Designing a minibinder against a Shewanella chalcone isomerase domain-containing protein

The target was a chalcone isomerase domain-containing protein from Shewanella.

Target sequence: MKILYLVLSIFSLSVSASPFPQLIKSGEGEMDYLFWTIYRAELYVESLPYQEESFPKALKIEYYRDIDSDDLIDATKDQWLHLGINQALINQWTAELPTIWPDISKGDELIIYVSKDGESTFYSGQEGQTVKRLGQVDDNQFGRAFLDIWLSEKTTKPKLRAKLMGNVE

Starting binder sequence: MDDDEDDSDERFIARIMAKELMERLARLLRAMAAGDLSEEFYRELRTFIEEFLAFLEHLLEQAEEEEEEEQ

All structures and effects on binding described here were predicted by computation, and none was measured.

The first round made the binder substitutions R11K, A14I and E51Q, and predicted affinity was essentially unchanged. K11 formed a salt bridge with target D78, which the arginine had only grazed, and I14 brushed target Y33. On the binder's second helix, Q51 lay against target F35 and W36 and hydrogen-bonded to W36, just as the glutamate had. Glutamine has the same reach as glutamate, so this contact appeared not to need a charge. The starting sequence remained the best design so far.

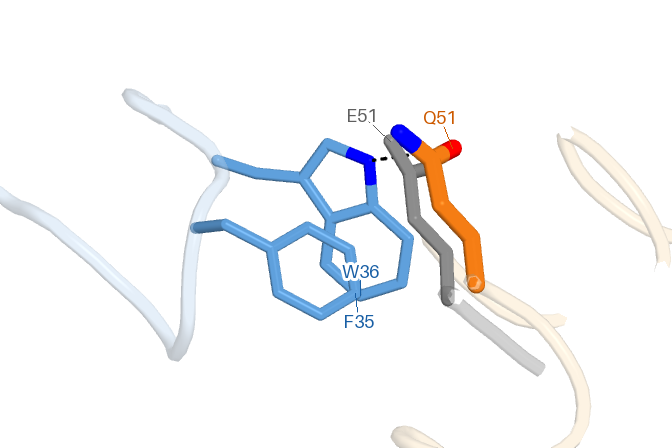
Binder substitution E51Q beside target F35 and W36, with the old side chain in gray, the new one in orange and target residues in blue. Only one of the repeated predictions is pictured each time, with dashes for its possible hydrogen bonds; only those that persist from model to model count as bonds in the text.

The same positions were next changed by R11F, A14Y and E51N, which were predicted to weaken binding greatly. The binder could no longer be placed reliably on the target, so no new contacts could be read. Asparagine may have been too short to reach target W36, or the aromatic rings may have fitted poorly on the first helix.

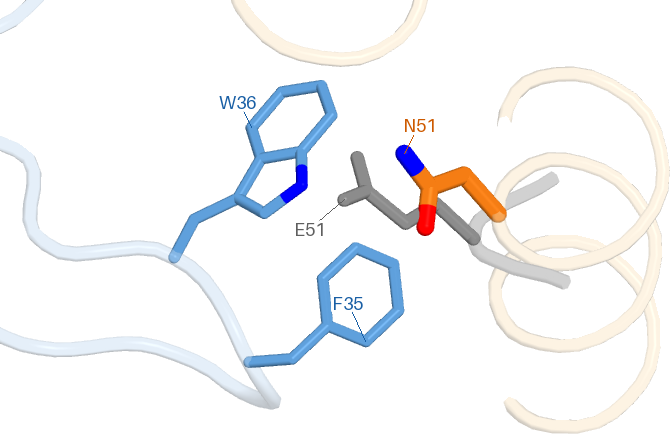
Binder substitution E51N with target F35 and W36.

With E10I, I13H and E51R, predicted affinity was lower. Binder I10 made less contact with target Y33 than the glutamate had. H13 occupied the same site as the isoleucine, among target M31, Y33 and I38, but brought a polar ring into largely hydrophobic surroundings. R51 stayed against target F35 and W36 without the hydrogen bond, plausibly because arginine cannot accept one from the tryptophan ring.

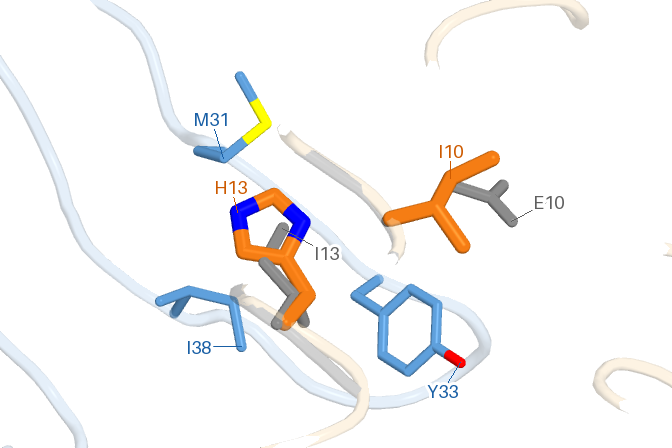
Binder substitutions I13H and E10I with target M31, Y33 and I38.

Round four combined E10Y, A14T and E20D and was predicted to diminish binding. Binder Y10 only skimmed target Y33, and T14, like the alanine, made no lasting contact. E20 had formed a salt bridge with target R65, but the shorter aspartate scarcely reached that residue. The second helix also lost some contact with target Y33 and W36.

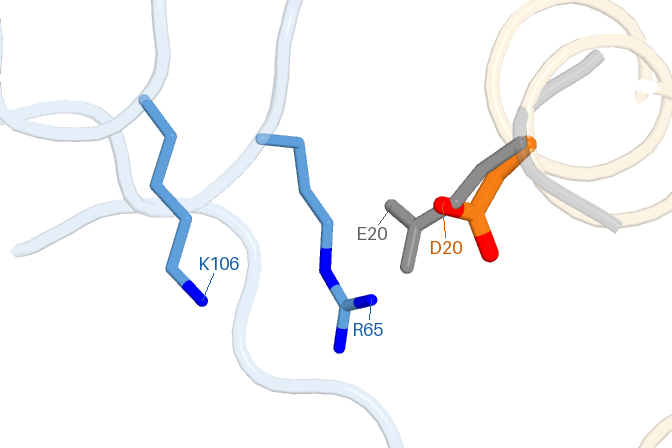
Binder substitution E20D with target R65 and K106.

Pairing E10K with E20D also gave lower predicted affinity. This time binder D20 kept the salt bridge to target R65, so a broken bridge could not be the explanation. K10 made no stable contact, and binder F55 also left target Y33, suggesting that poorer coverage of this tyrosine contributed.

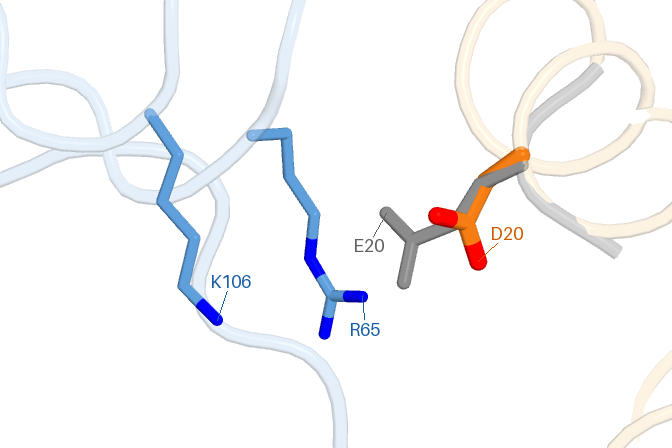
Binder substitution E20D near target R65 and K106.

Round six introduced S8I and E44A, which were predicted to strengthen binding. Near the start of the first helix, the serine had offered a hydrogen bond to target Q79. The isoleucine instead nestled against target D78, Q79, H82 and T156, and binder E5 gained contact with H82. Even polar side chains have carbon-rich surfaces that a branched hydrophobic residue can cover. Position 44 had no persistent target contact before or after, making S8I the likelier cause, although it was not tested alone. Both substitutions were carried forward in the new best design so far.

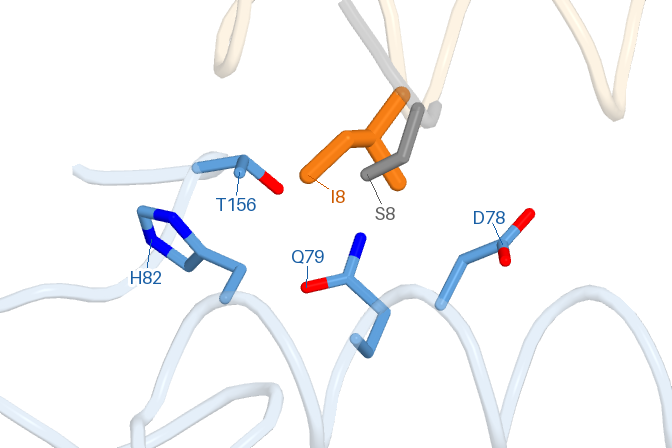
Binder substitution S8I with target D78, Q79, H82 and T156.

Adding E10D and E20L to that design made predicted affinity much lower. Binder E10 had by now been hydrogen-bonding to target Y33, whereas the shorter D10 hardly met the ring. Leucine at position 20 could not form the salt bridge to target R65, and binder R24 now lay near that like charge. Binder M17 and L21 lost contacts as well, so the disturbance seemed to spread along the helix.

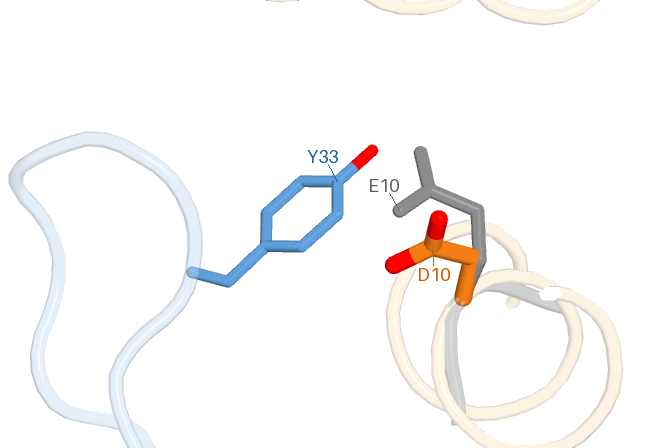
Binder substitution E10D with target Y33.

The set D9G, E51R and H58L was predicted to diminish binding sharply. Binder D9 had hydrogen-bonded to target Q79 and T156 and formed a salt bridge with K157, none of which a glycine could do through a side chain. The other substitutions replaced the hydrogen-bond partner of target W36 and a histidine lying against Y33 and L34. No dependable arrangement of the complex emerged, and the blame could not be divided.

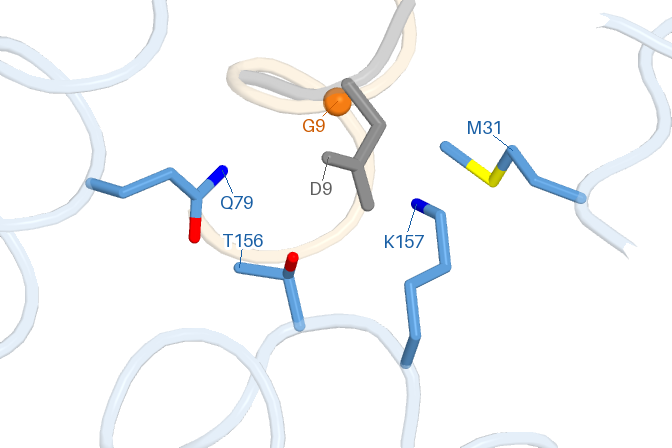
Binder substitution D9G with target M31, Q79, T156 and K157.

In round nine, E51W and A54F lowered predicted affinity. Binder W51 still rested against target F35 and W36, and F54 met F35 as the alanine had. The larger rings thus found no new partners, while the hydrogen bond to W36 disappeared, as did the one between binder E10 and target Y33. Aromatic bulk apparently did not make up for these polar contacts.

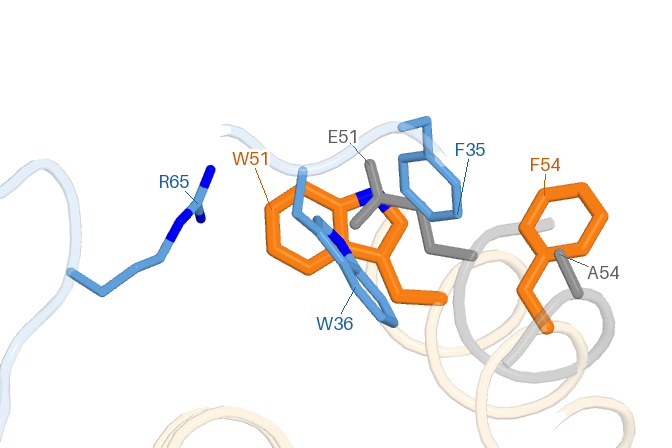
Binder substitutions E51W and A54F with target F35, W36 and R65.

E5K, R15K and E51G together were predicted to weaken binding. Binder K5 kept contact with target H82 and added T156, while K15 formed salt bridges with target D71 and D74, where the arginine had paired with D71. Glycine at position 51, however, left target F35 and W36 almost untouched, and binder L21 lost W36 too. Uncovering these aromatic residues probably outweighed the gains.

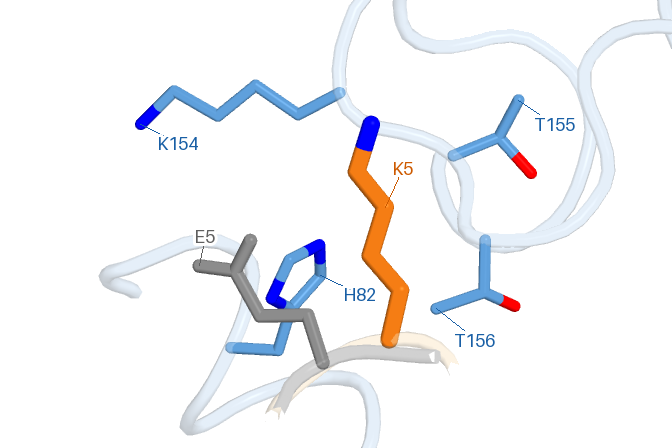
Binder substitution E5K with target H82, K154, T155 and T156.

Predicted affinity was far lower after E20D and L21K. Binder E20 had paired with target R65 and L21 had leaned on target W36, but neither replacement held a contact. Between these target residues and the binder, M17 also lost its hold on R65, and it parted from I38 as well. Since E20D had been less costly in earlier combinations, replacing a hydrophobic neighbor of W36 with a charged one may have deepened the loss.

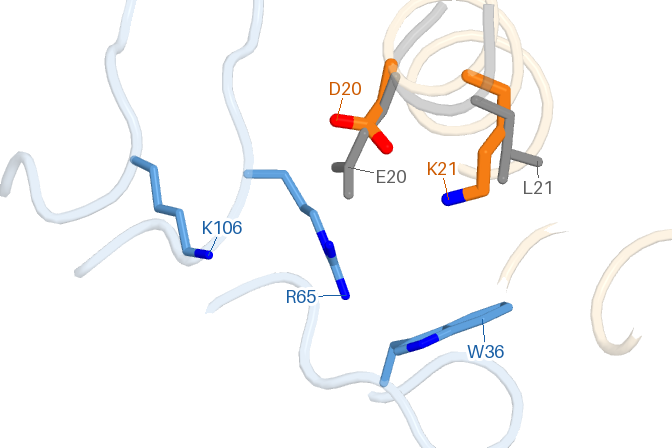
Binder substitutions E20D and L21K with target W36, R65 and K106.

Round twelve tried R15F, E20R and F55H, and these were predicted to weaken binding severely. Binder F15 still touched target D71 but could not form the salt bridge. R20 set a positive charge beside target R65, presumably turning attraction into repulsion. H55 gained a hydrogen bond to target Y33 but gave up the phenylalanine's contact with W36.

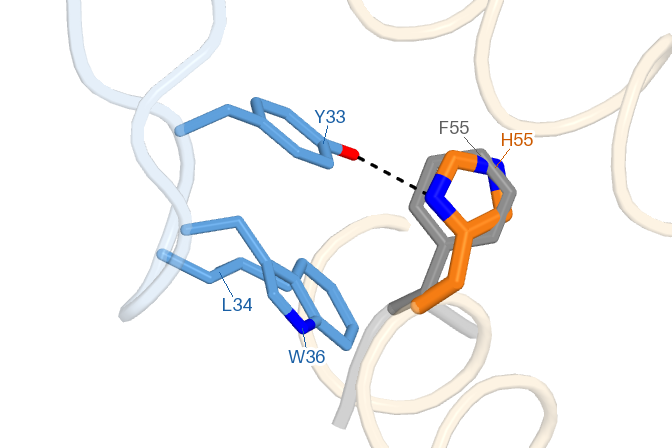
Binder substitution F55H with target Y33, L34 and W36.

The combination D9N, I13G and A54I was predicted to boost binding. Binder N9 gave up the aspartate's links to target M31, Q79 and K157 but hydrogen-bonded to T156, including its backbone. G13 vacated the isoleucine's site among target M31, Y33 and I38. Its neighbors moved in, with binder F12 shifting from target I67 and D71 toward I38, and M17 reaching Y33. Glycine usually destabilizes a helix, but here it may have let the helix settle more snugly. I54 offered target F35 a larger hydrophobic surface than alanine had. No single substitution could be credited, and all three were carried forward in the new best design so far.

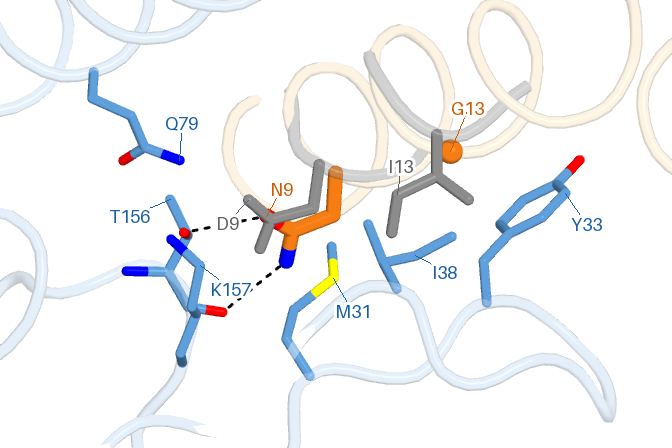
Binder substitutions D9N and I13G with target M31, Y33, I38, Q79, T156 and K157.

On this background, R11K, R15K and I16V left predicted affinity about the same and were not kept. Binder K11 preserved the salt bridge that R11 now made with target D78, and K15 retained the one with D71 while adding D74. V16 touched target R65 and I67, as the isoleucine had. Keeping each residue's chemical character seemed sufficient to keep its role.

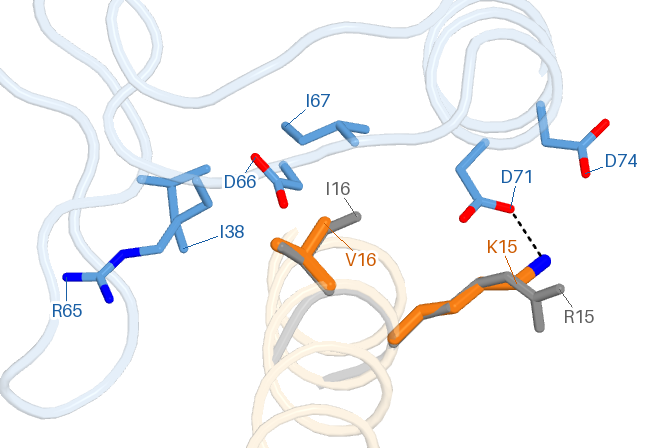
Binder substitutions I16V and R15K with target I38, R65, D66, I67, D71 and D74.

Round fifteen brought G13P, R15Y and H58F, and predicted affinity fell. Binder P13 refilled the site by target M31, Y33 and I38, and F58 touched Y33 as well as the histidine's partner, L34. However, Y15 lost the salt bridge to target D71, and binder E10 lost its hydrogen bond to Y33. Proline, which lacks a backbone NH, may also have strained the helix.

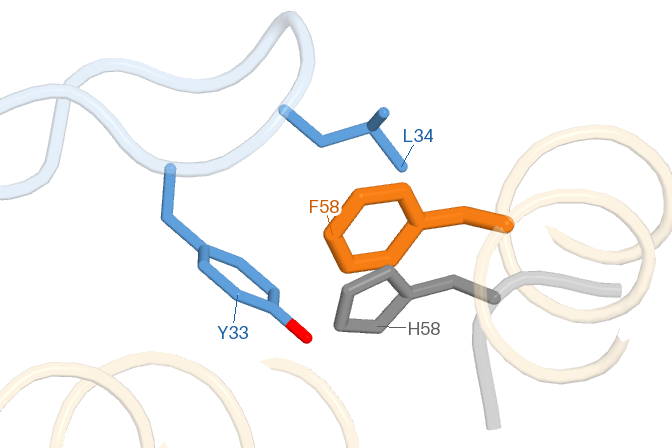
Binder substitution H58F with target Y33 and L34.

E10W with R15Y was predicted to diminish binding. Binder W10 lay against target Y33 without the glutamate's hydrogen bond, and Y15 traded the salt bridge with target D71 for a neutral hydrogen bond. Binder N9 also let go of the backbone of target T156. The rings maintained contact but seemed to be poor replacements for the charged groups.

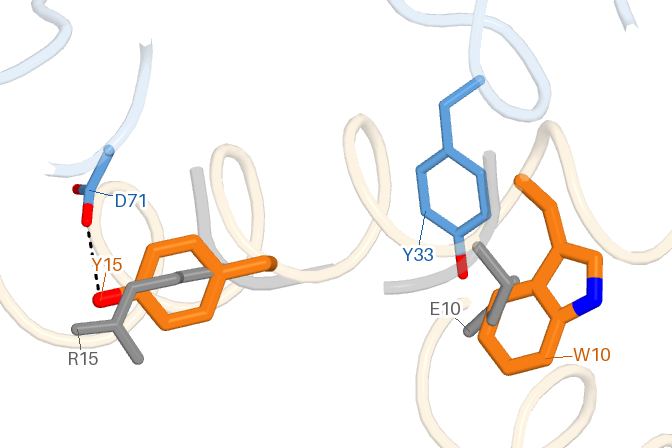
Binder substitutions R15Y and E10W with target Y33 and D71.

With E10L, A14W and H58D, predicted affinity was lower. Binder L10 touched target Y33 but could not hydrogen-bond to it, and W14, for all its size, only grazed it, as the alanine had. D58 stayed beside target L34 and supplied its own hydrogen bond to Y33. This apparently did not compensate, perhaps because it placed a charge next to a hydrophobic residue.

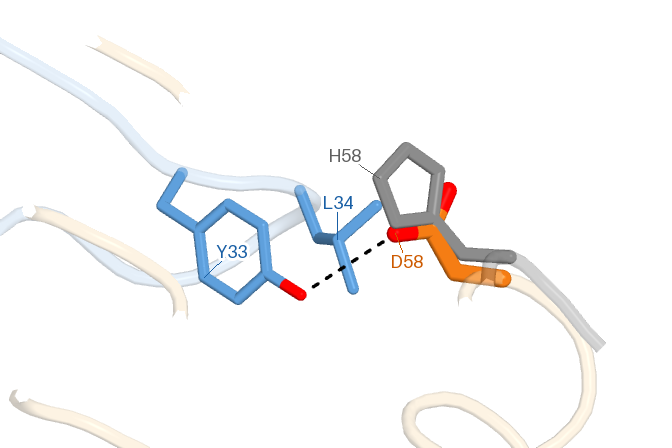
Binder substitution H58D with target Y33 and L34.

The best design overall came from round thirteen and carried S8I, D9N, I13G, E44A and A54I. Its interface was modelled with confidence, and its predicted affinity was higher than that of the starting binder.

Final binder sequence: MDDDEDDINERFGARIMAKELMERLARLLRAMAAGDLSEEFYRALRTFIEEFLIFLEHLLEQAEEEEEEEQ

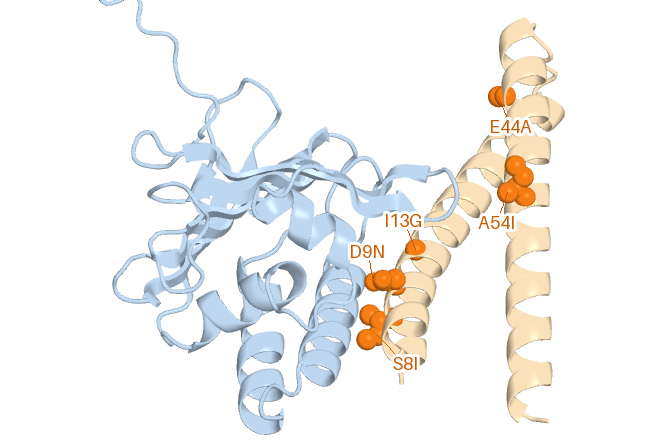
The final complex, with the target in pale blue, the binder in pale orange and side chains that differ from the start as orange spheres.

For this target, the predictions favored a first helix with isoleucine at binder position 8 against target D78, Q79 and H82, and a hydrogen-bonding residue at 9 facing T156. Hydrophobic residues at 12, 16, 17 and 21 covered target M31, Y33, W36, I38 and I67, and glycine at 13 appeared to leave them room. Around this core, the favored designs had positive residues at 11, 15 and 19 facing target D78, D71 and D68, and glutamates at 10 and 20 reaching Y33 and R65. On the second helix, glutamate or glutamine at 51 hydrogen-bonded to target W36, while I54, F55 and H58 covered the stretch from Y33 to W36.

The predictions disfavored combinations that replaced either glutamate at binder positions 10 and 20, removed the positive charge at 15, put a charge at 21, or lost the hydrogen bond from 51. Combinations that added large aromatic residues were also disfavored. Because substitutions were always tested in groups, these preferences remained inferences about the individual positions.